The target was a Bro-N domain-containing protein from Eubacteriales.

Target sequence: MDGIKTFTNKEFGTVRTIVKDGEPWFVGKDVAEILGYERTTKVISERIDDDDKFMVSSKTQSQFGIELGQRGGWLINESGLYSLILGSKLPKAKTFKR

Starting binder, a nanobody numbered sequentially along its chain: EVQLQASGGGLVQPGGSLRLSCAASGIDVRRSTMSWYRQAPGKQREVVATIGSIFFIYYQDSVEGRFTISRDMAKNTVYLQMNSLKPEDTAVYFCNAKLYGRSGPQYWGQGTQVTVSS

The predicted pose of the binder on its target:
Amino acid sequence: MDGIKTFTNKEFGTVRTIVKDGEPWFVGKDVAEILGYERTTKVISERIDDDDKFMVSSKTQSQFGIELGQRGGWLINESGLYSLILGSKLPKAKTFKR
Amino acid sequence: EVQLQASGGGLVQPGGSLRLSCAASGIDVRRSTMSWYRQAPGKQREVVATIGSIFFIYYQDSVEGRFTISRDMAKNTVYLQMNSLKPEDTAVYFCNAKLYGRSGPQYWGQGTQVTVSS
């Protein structure tokens, strides 16, 4: 296990993160909620390329030491994170676009 | 052409401090995920700290509270401030840049030696 971390930004909240092979993978729901999306699973599925996201099932999430909910959840990389930011007109997303 | 120039290593006593610098050219550190890695003799290279292209900052457990990663957008440079250094911090430290997450190009700098010895 390559290390599971949580990161807290005082302005925006906490993002759970898995670091694998020097690469951060963010819990997609945490990011989408921080940015103010209402349909977090839908937006991640539709806006983020398959190469930039990874599904962790509810049965395997304990092996990562992370709680993603009853049906598991998406992990997204930095490129996936950009897709949510750049495609958004939400107020919080504007603070990250600069 | 992308170049990452790491510097600032040296020999210090335990409890001392060093500041590593990674000057970048050919890329914009603002639009990159920048990391410091280290490799001790006989061990695999490991990530020490990462500063993402947004609010995200990550530290390995063994250095959290002692090391601070930062960047200077005007100088296109990433820093690692290393305080309260311990002998186990002895390693060659490498700067790394990734432009677009998993699928993006990855670049490595030359290493800079950090030695913490009594």

All structures and effects on binding described here were computed predictions, and none was measured.

## Mutant 1

Ser103Pro, in the binder's CDR3, left predicted affinity about the same. Proline restricts backbone motion, but neither the starting design nor this mutant had a reliable modelled position on the target, so no contacts could be compared. The starting design remained the parent.

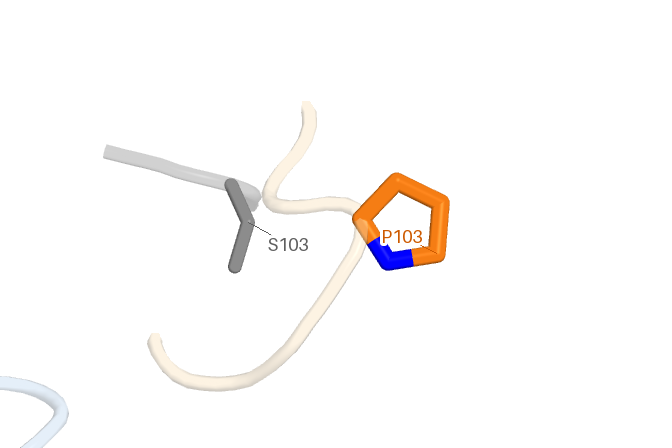
Ser103Pro, with the old binder laid onto the new pose and no target residue close enough to draw; close-ups show old side chains in gray, new ones in orange and target residues in blue. These views use one predicted model apiece and draw its polar contacts as dashes; the text counts only contacts that most of the models share.

## Mutant 2

Arg30Val/Gly52Met/Lys98Gln was expected to reduce affinity and was dropped. The edits removed positive charges from CDR1 and CDR3 and added bulk to CDR2. Placement on the target remained uncertain, and the predicted loss could not be traced to any one edit.

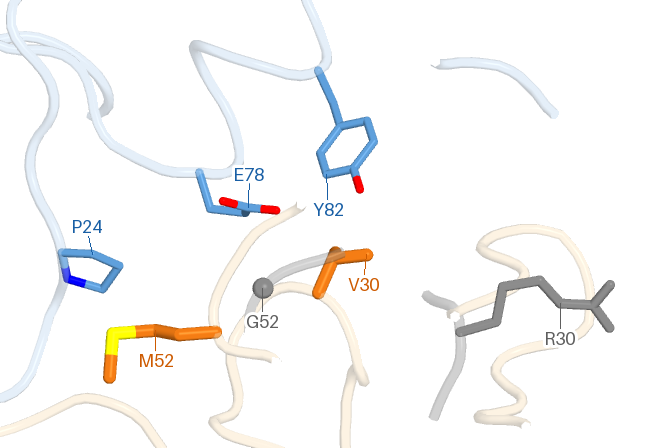
Gly52Met and Arg30Val, with target Pro24, Glu78 and Tyr82.

## Mutant 3

Arg102Lys made no appreciable difference to predicted affinity. This CDR3 exchange preserved the positive charge and left the binding mode unresolved. It was not kept.

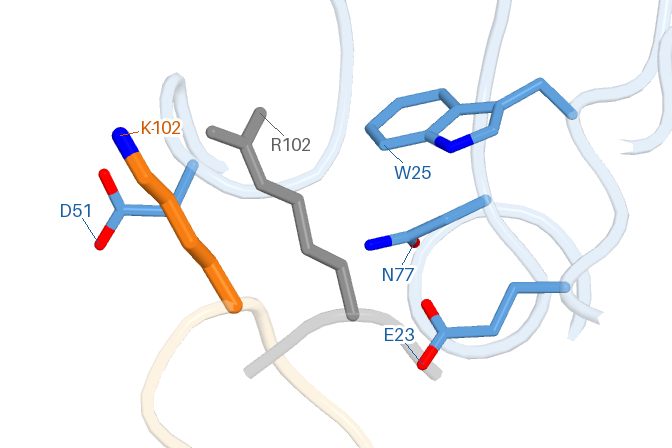
Arg102Lys beside target Glu23, Trp25, Asp51 and Asn77.

## Mutant 4

With Ser53Ala, predicted affinity stayed near that of the parent. Removing this CDR2 hydroxyl produced no dependable model of the complex, and the parent was retained.

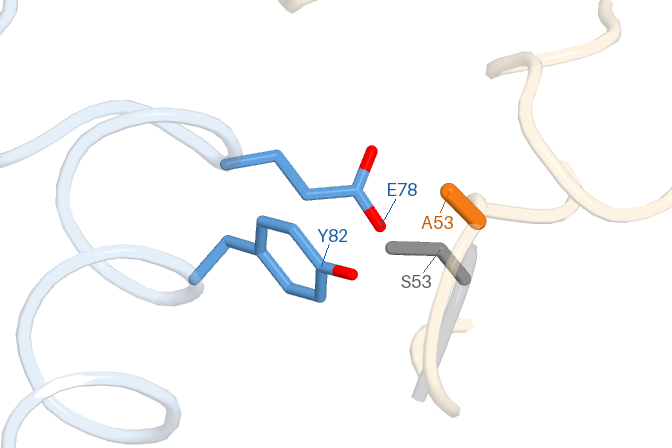
Ser53Ala, with target Glu78 and Tyr82.

## Mutant 5

Phe56Ile gave a predicted loss of affinity and was discarded. A flat aromatic ring in CDR2 became a smaller, branched side chain. The ring may have offered a better packing surface, but neither complex was defined well enough to show this.

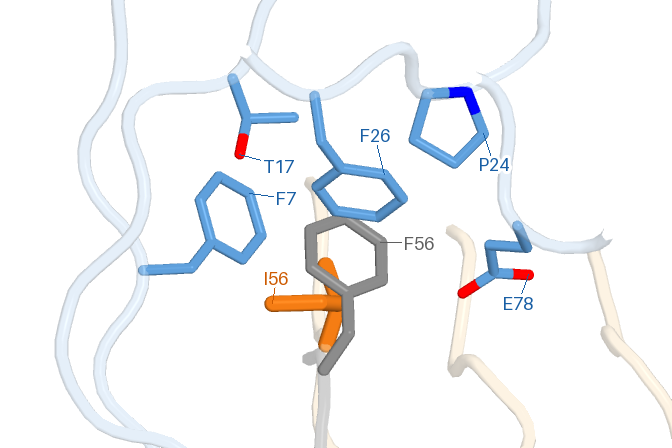
Phe56Ile among target Phe7, Thr17, Pro24, Phe26 and Glu78.

## Mutant 6

Tyr59Gln was expected to leave affinity essentially unchanged. Replacing this aromatic CDR2 residue with a polar amide did not settle the binder's position, and the edit was set aside.

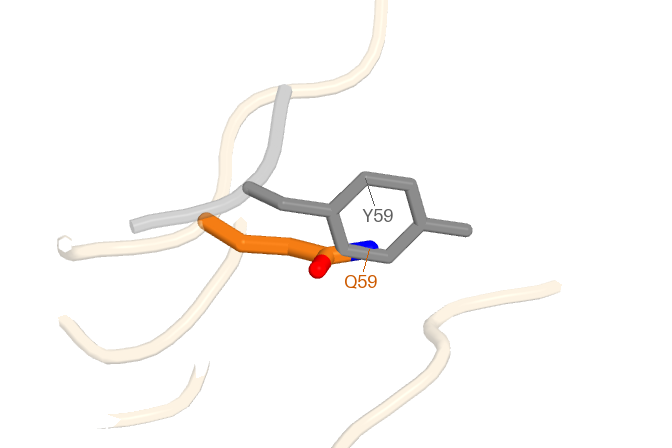
Tyr59Gln, with no target residue near enough to be drawn.

## Mutant 7

Tyr59Asn was also neutral for predicted affinity and was not adopted. The shorter amide left the complex uncertain, as glutamine had, suggesting that this side chain mattered little in the starting design.

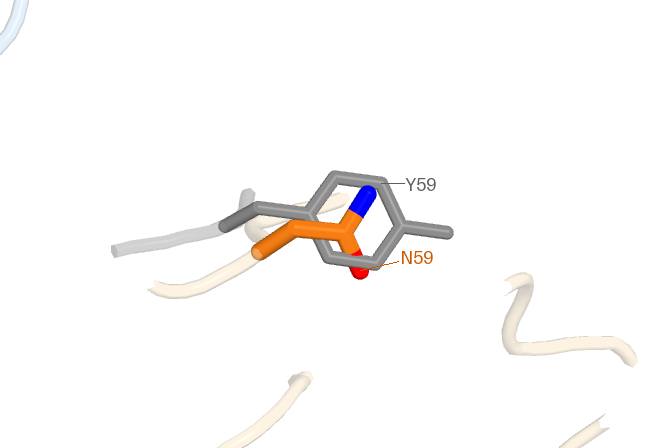
Tyr59Asn, with no target residue within drawing range.

## Mutant 8

Gly104Arg was expected to enhance affinity. The binder now took up a credible position, in which the new CDR3 arginine formed a salt bridge with target Glu23 and rested against target Ser79. A long, positive side chain plausibly suited this acidic region in a way that glycine could not. This mutant became the parent.

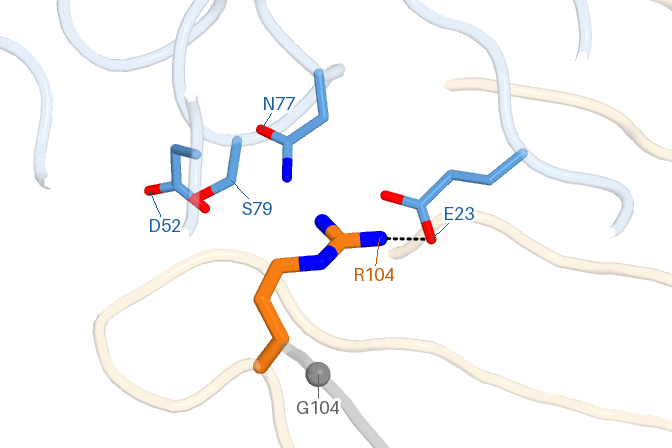
Gly104Arg, with target Glu23, Asp52, Asn77 and Ser79.

## Mutant 9

Gly52Leu caused a large predicted loss of affinity. In the parent, this CDR2 glycine just grazed target Glu78; with leucine, the binder could no longer be placed reliably. There may have been no room for the side chain, or the loop may have needed a backbone shape that favors glycine. The edit was rejected.

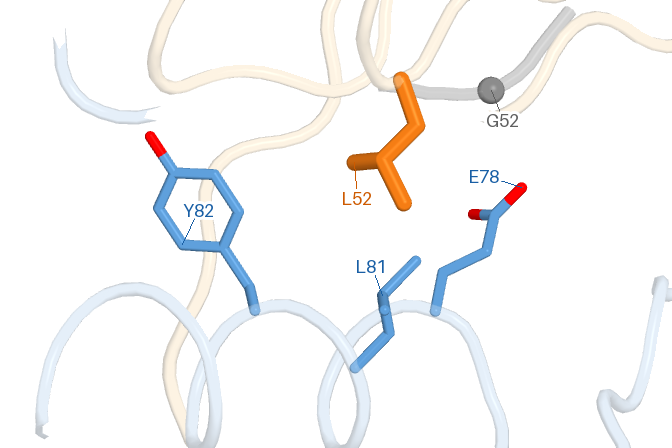
Gly52Leu near target Glu78, Leu81 and Tyr82.

## Mutant 10

Tyr58Trp raised predicted affinity. The CDR2 tyrosine had packed against target Val19, and tryptophan kept that contact while extending to target Gly22. Binder framework residue Val47 also came against target Asp21, although binder Phe56 lost contact with target Thr17. The broader indole ring probably covered this strand and its adjoining loop more fully. The mutant was carried forward as the parent.

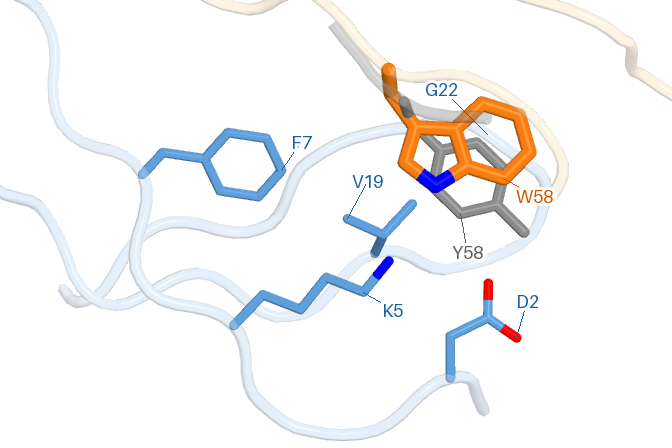
Tyr58Trp, with target Asp2, Lys5, Phe7, Val19 and Gly22.

## Mutant 11

Ser103Pro, made this time in the parent carrying Trp58 and Arg104, lowered predicted affinity. Neither serine nor proline made a persistent target contact. Elsewhere, binder Arg31 and Tyr100 lost hydrogen bonds to target Tyr82 and Glu78, respectively. Binder Ile54 left target Phe12, while binder Phe55 gained contact with target Phe7.

The effect therefore appeared indirect, perhaps arising from a stiffer CDR3, and an edit that had been neutral in the starting design proved costly in this model. Serine was retained.

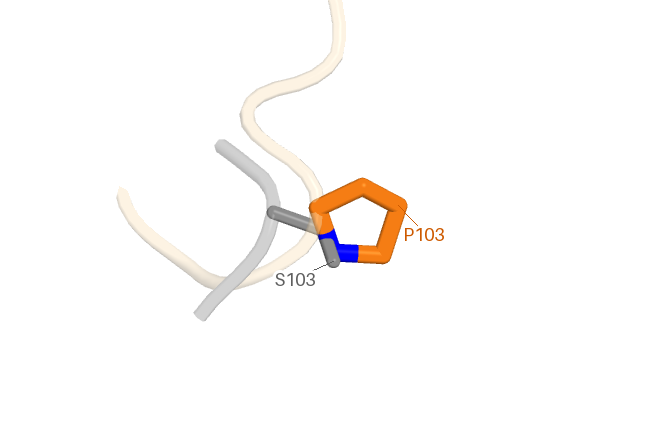
Ser103Pro in the later parent, with no target residue close enough to show.

## Mutant 12

For Arg31Phe, predicted affinity was lower. The CDR1 arginine had both packed against target Tyr82 and hydrogen-bonded to it. Phenylalanine preserved the packing but had no side-chain hydrogen-bond donor, which may explain the decline. The parent stayed in place.

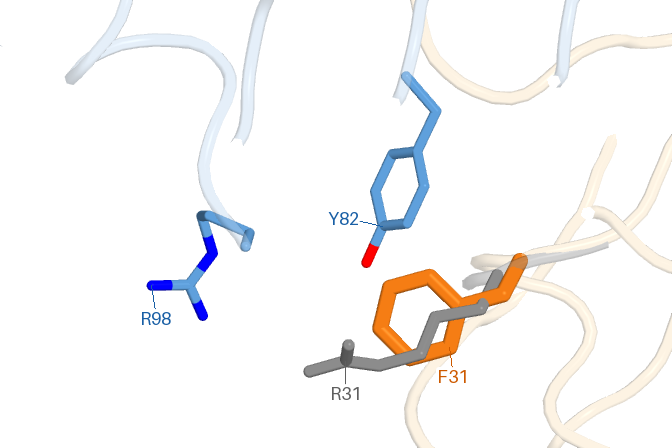
Arg31Phe, with target Tyr82 and Arg98.

## Mutant 13

Gly52Ser/Phe55Tyr/Phe56Leu, all in CDR2, was expected to reduce affinity sharply. In the parent, Gly52 lightly touched target Glu78, Phe55 lay against target Asn9, Phe12, Val15, Phe26 and Leu81, and Phe56 covered target Phe7, Val19, Pro24 and Phe26. The mutant had no trustworthy placement and was discarded.

Adding a hydroxyl to one ring and replacing the other could have spoiled the fit to this largely hydrophobic surface. Loss of the glycine was an equally plausible cause, and the effects could not be separated.

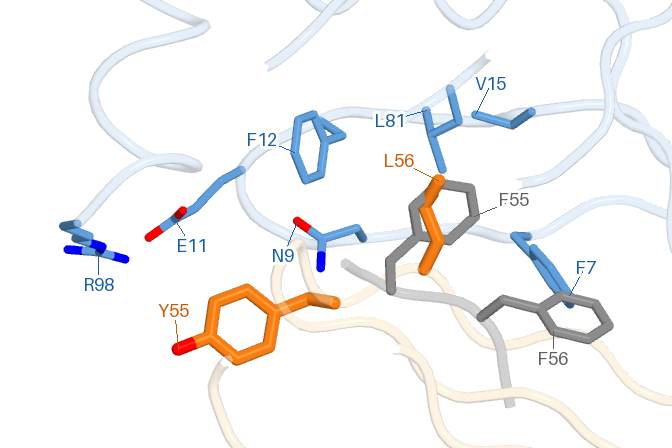
Phe56Leu and Phe55Tyr, with target Phe7, Asn9, Glu11, Phe12, Val15, Leu81 and Arg98.

## Mutant 14

Arg31Leu led to a predicted loss of affinity and was not kept. Like phenylalanine, leucine packed against target Tyr82 without the hydrogen bond, and binder Ile54 also lost contact with target Phe12. Together, the two replacements suggested that nonpolar packing alone could not substitute for arginine in this parent.

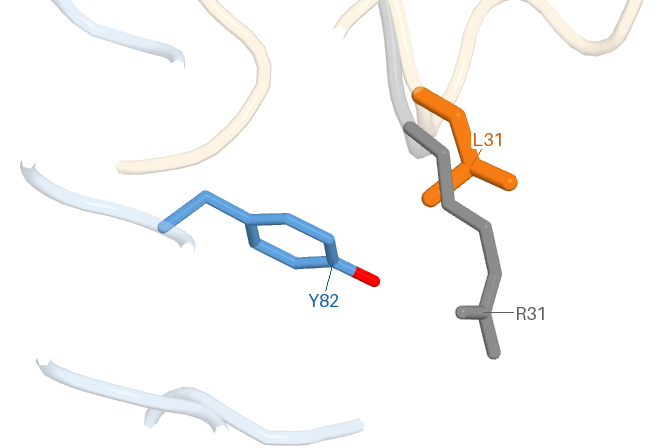
Arg31Leu next to target Tyr82.

## Mutant 15

Thr33Ser/Ser53Ala/Tyr100Leu produced a predicted gain in affinity and became the parent. In CDR1, Ser33 hydrogen-bonded to target Glu23, whereas threonine had bonded to target Glu78. In CDR2, Ala53 kept the backbone hydrogen bond to Glu78, which needed no side-chain hydroxyl. In CDR3, Leu100 still packed on target Glu78 and Tyr82, but lacked the tyrosine's hydrogen bond to Glu78 and its contact with target Ser79.

Binder Ile54 gained a backbone hydrogen bond to target Glu78 and lost contact with target Phe12, while binder Phe56 met target Glu23. Binder Arg31 disengaged from target Tyr82, showing that this contact was dispensable here, and binder Arg30 approached the like-charged target Arg98. The smaller side chains may have let CDR2 seat better against Glu78. No edit could be credited individually; Ser53Ala alone had been neutral, though only in the starting design.

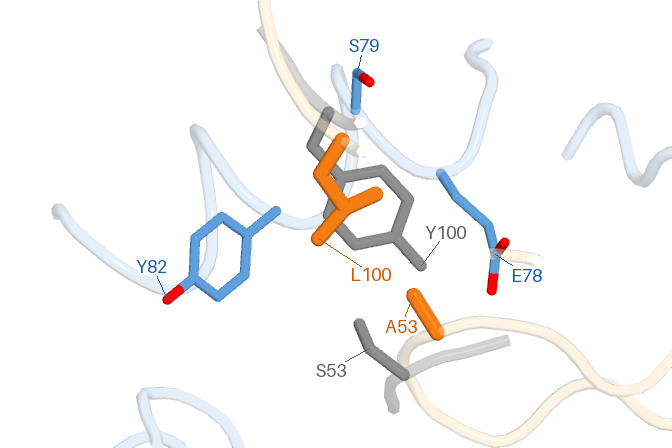
Tyr100Leu and Ser53Ala, with target Glu78, Ser79 and Tyr82.

## Mutant 16

Predicted affinity was much lower with Trp58Val. Valine still touched target Val19 but no longer reached target Gly22. Binder Val47, Phe55 and Phe56 also lost their contacts with target Asp21, Phe26 and Val19, respectively. The order of tryptophan over tyrosine, with valine costly, suggested that a large ring here supported neighboring packing as well as its own. Tryptophan was retained.

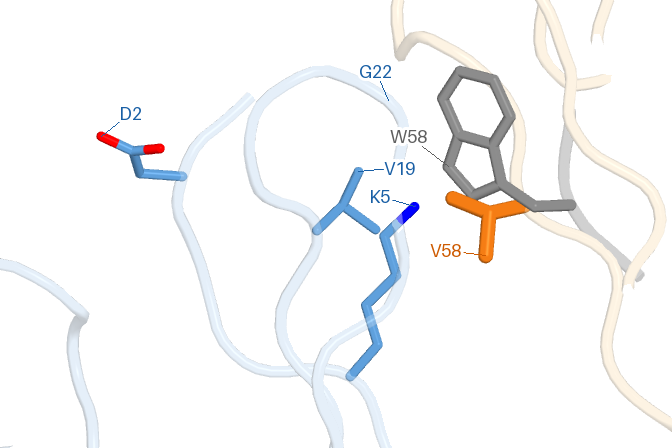
Trp58Val, with target Asp2, Lys5, Val19 and Gly22.

## Mutant 17

Arg30Asp/Thr50His/Arg104Glu brought a steep predicted loss of affinity and was dropped. Asp30 removed the like-charge pairing with target Arg98 but made no lasting contact. In CDR2, His50 replaced the threonine's hydrogen bond to the target Gly22 backbone with packing on target Pro24 and Glu78 and a hydrogen bond to Glu78. Arg104 had by now only brushed target Asp52, Asn77 and Ser79, and Glu104 found no steady partner.

The binder shifted. Its Ser33 bonded to target Glu78, but the backbone bonds from binder Ala53 and Ile54 to Glu78 disappeared, as did the contact of binder Val47 with target Asp21. The bulkier histidine or the added negative charge near an acidic surface might have been responsible.

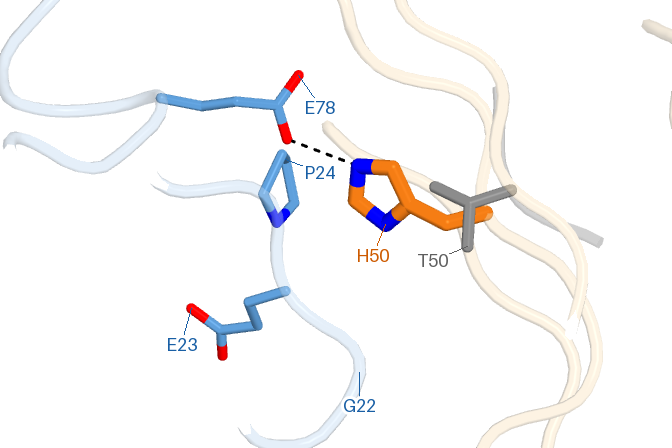
Thr50His, with target Gly22, Glu23, Pro24 and Glu78.

## Mutant 18

Gly52Ser/Ala53Pro/Trp58Tyr was expected to reduce affinity substantially. Ser52 grazed target Glu78 as glycine had, but Pro53, which has no backbone amide hydrogen to donate, lost the bond to that residue. Tyr58 kept target Val19 and exchanged target Gly22 for Lys5 and Phe7.

The binder moved, gaining hydrogen bonds from its Ser33 to target Glu78 and through the backbone between its Phe55 and target Asn9, plus packing of its Phe56 on target Val15. Binder Arg30, Val47 and Thr50 parted from target Arg98, Asp21 and Gly22, respectively. Any of the three edits could have contributed, and none was kept.

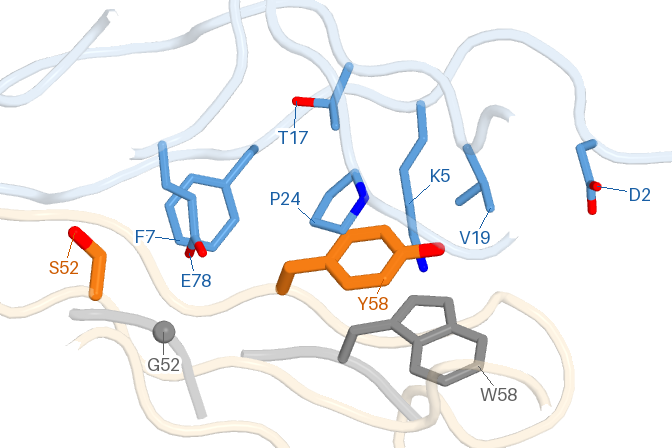
Trp58Tyr and Gly52Ser, with target Asp2, Lys5, Phe7, Thr17, Val19, Pro24 and Glu78.

## Mutant 19

With Ile54Val/Phe56Gln/Gly101Arg, predicted affinity fell far below that of the parent. Ile54 had packed against target Leu81, Tyr82, Ile85 and Phe96 while its backbone bonded to target Glu78. Phe56 had covered target Phe7, Val19, Glu23 and Pro24, and Gly101 in CDR3 had made a backbone hydrogen bond to target Ser79.

The mutant had no well-defined binding mode and was rejected. Reduced hydrophobic packing in CDR2 and crowding at position 101 were both possible explanations.

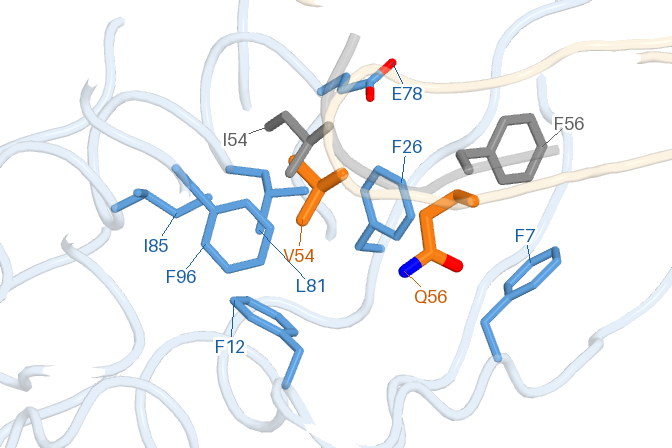
Ile54Val and Phe56Gln, with target Phe7, Phe12, Phe26, Glu78, Leu81, Ile85 and Phe96.

## Final design and target preferences

The best design was mutant 15, which carried Thr33Ser/Ser53Ala/Tyr58Trp/Tyr100Leu/Gly104Arg relative to the start. Its predicted affinity was far higher than that of the starting design, and its interface was modelled with moderate confidence.

Final sequence: EVQLQASGGGLVQPGGSLRLSCAASGIDVRRSSMSWYRQAPGKQREVVATIGAIFFIWYQDSVEGRFTISRDMAKNTVYLQMNSLKPEDTAVYFCNAKLLGRSRPQYWGQGTQVTVSS

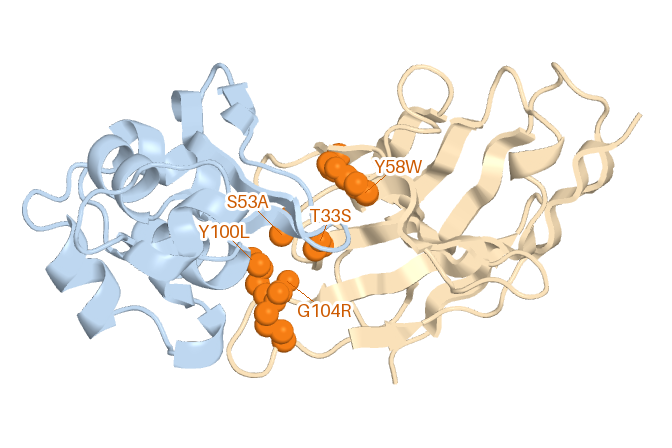
The whole final complex, with the target in pale blue, the binder in pale orange and side chains that differ from the start as orange spheres.

The predictions favored a hydrophobic CDR2 at the heart of the interface. Binder Ile54 faced the target's helical residues Leu81, Tyr82, Ile85 and Phe96, while binder Phe55 and Phe56 covered a surface that included target Phe7, Phe12, Val19, Pro24 and Phe26. Position 58 did best with a large aromatic side chain, tryptophan, spanning target Val19 and Gly22. Binder Val47 and Leu100 added packing on target Asp21 and Gly22 and on target Glu78 and Tyr82, respectively.

Around this core, the models favored small residues and hydrogen-bond partners: glycine at binder position 52, backbone bonds from binder Ala53 and Ile54 to target Glu78, and another from binder Gly101 to target Ser79. Binder Ser33 and Thr50 bonded to target Glu23 and the Gly22 backbone, respectively. Positive CDR3 side chains appeared to suit the acidic surface, with salt bridges from binder Lys98 to target Glu23 and from binder Arg102 to target Asp49. Arginine at 104 gave a predicted gain, although its own salt bridge did not persist.

Single edits argued against bulk at binder position 52, a small side chain at 58, isoleucine at 56 and, in the parent tested, nonpolar residues at 31 or proline at 103. Proline at 53, histidine at 50, acidic residues at 30 and 104, smaller or more polar residues at 54 to 56 and arginine at 101 were also disfavored, but that evidence came only from combined edits.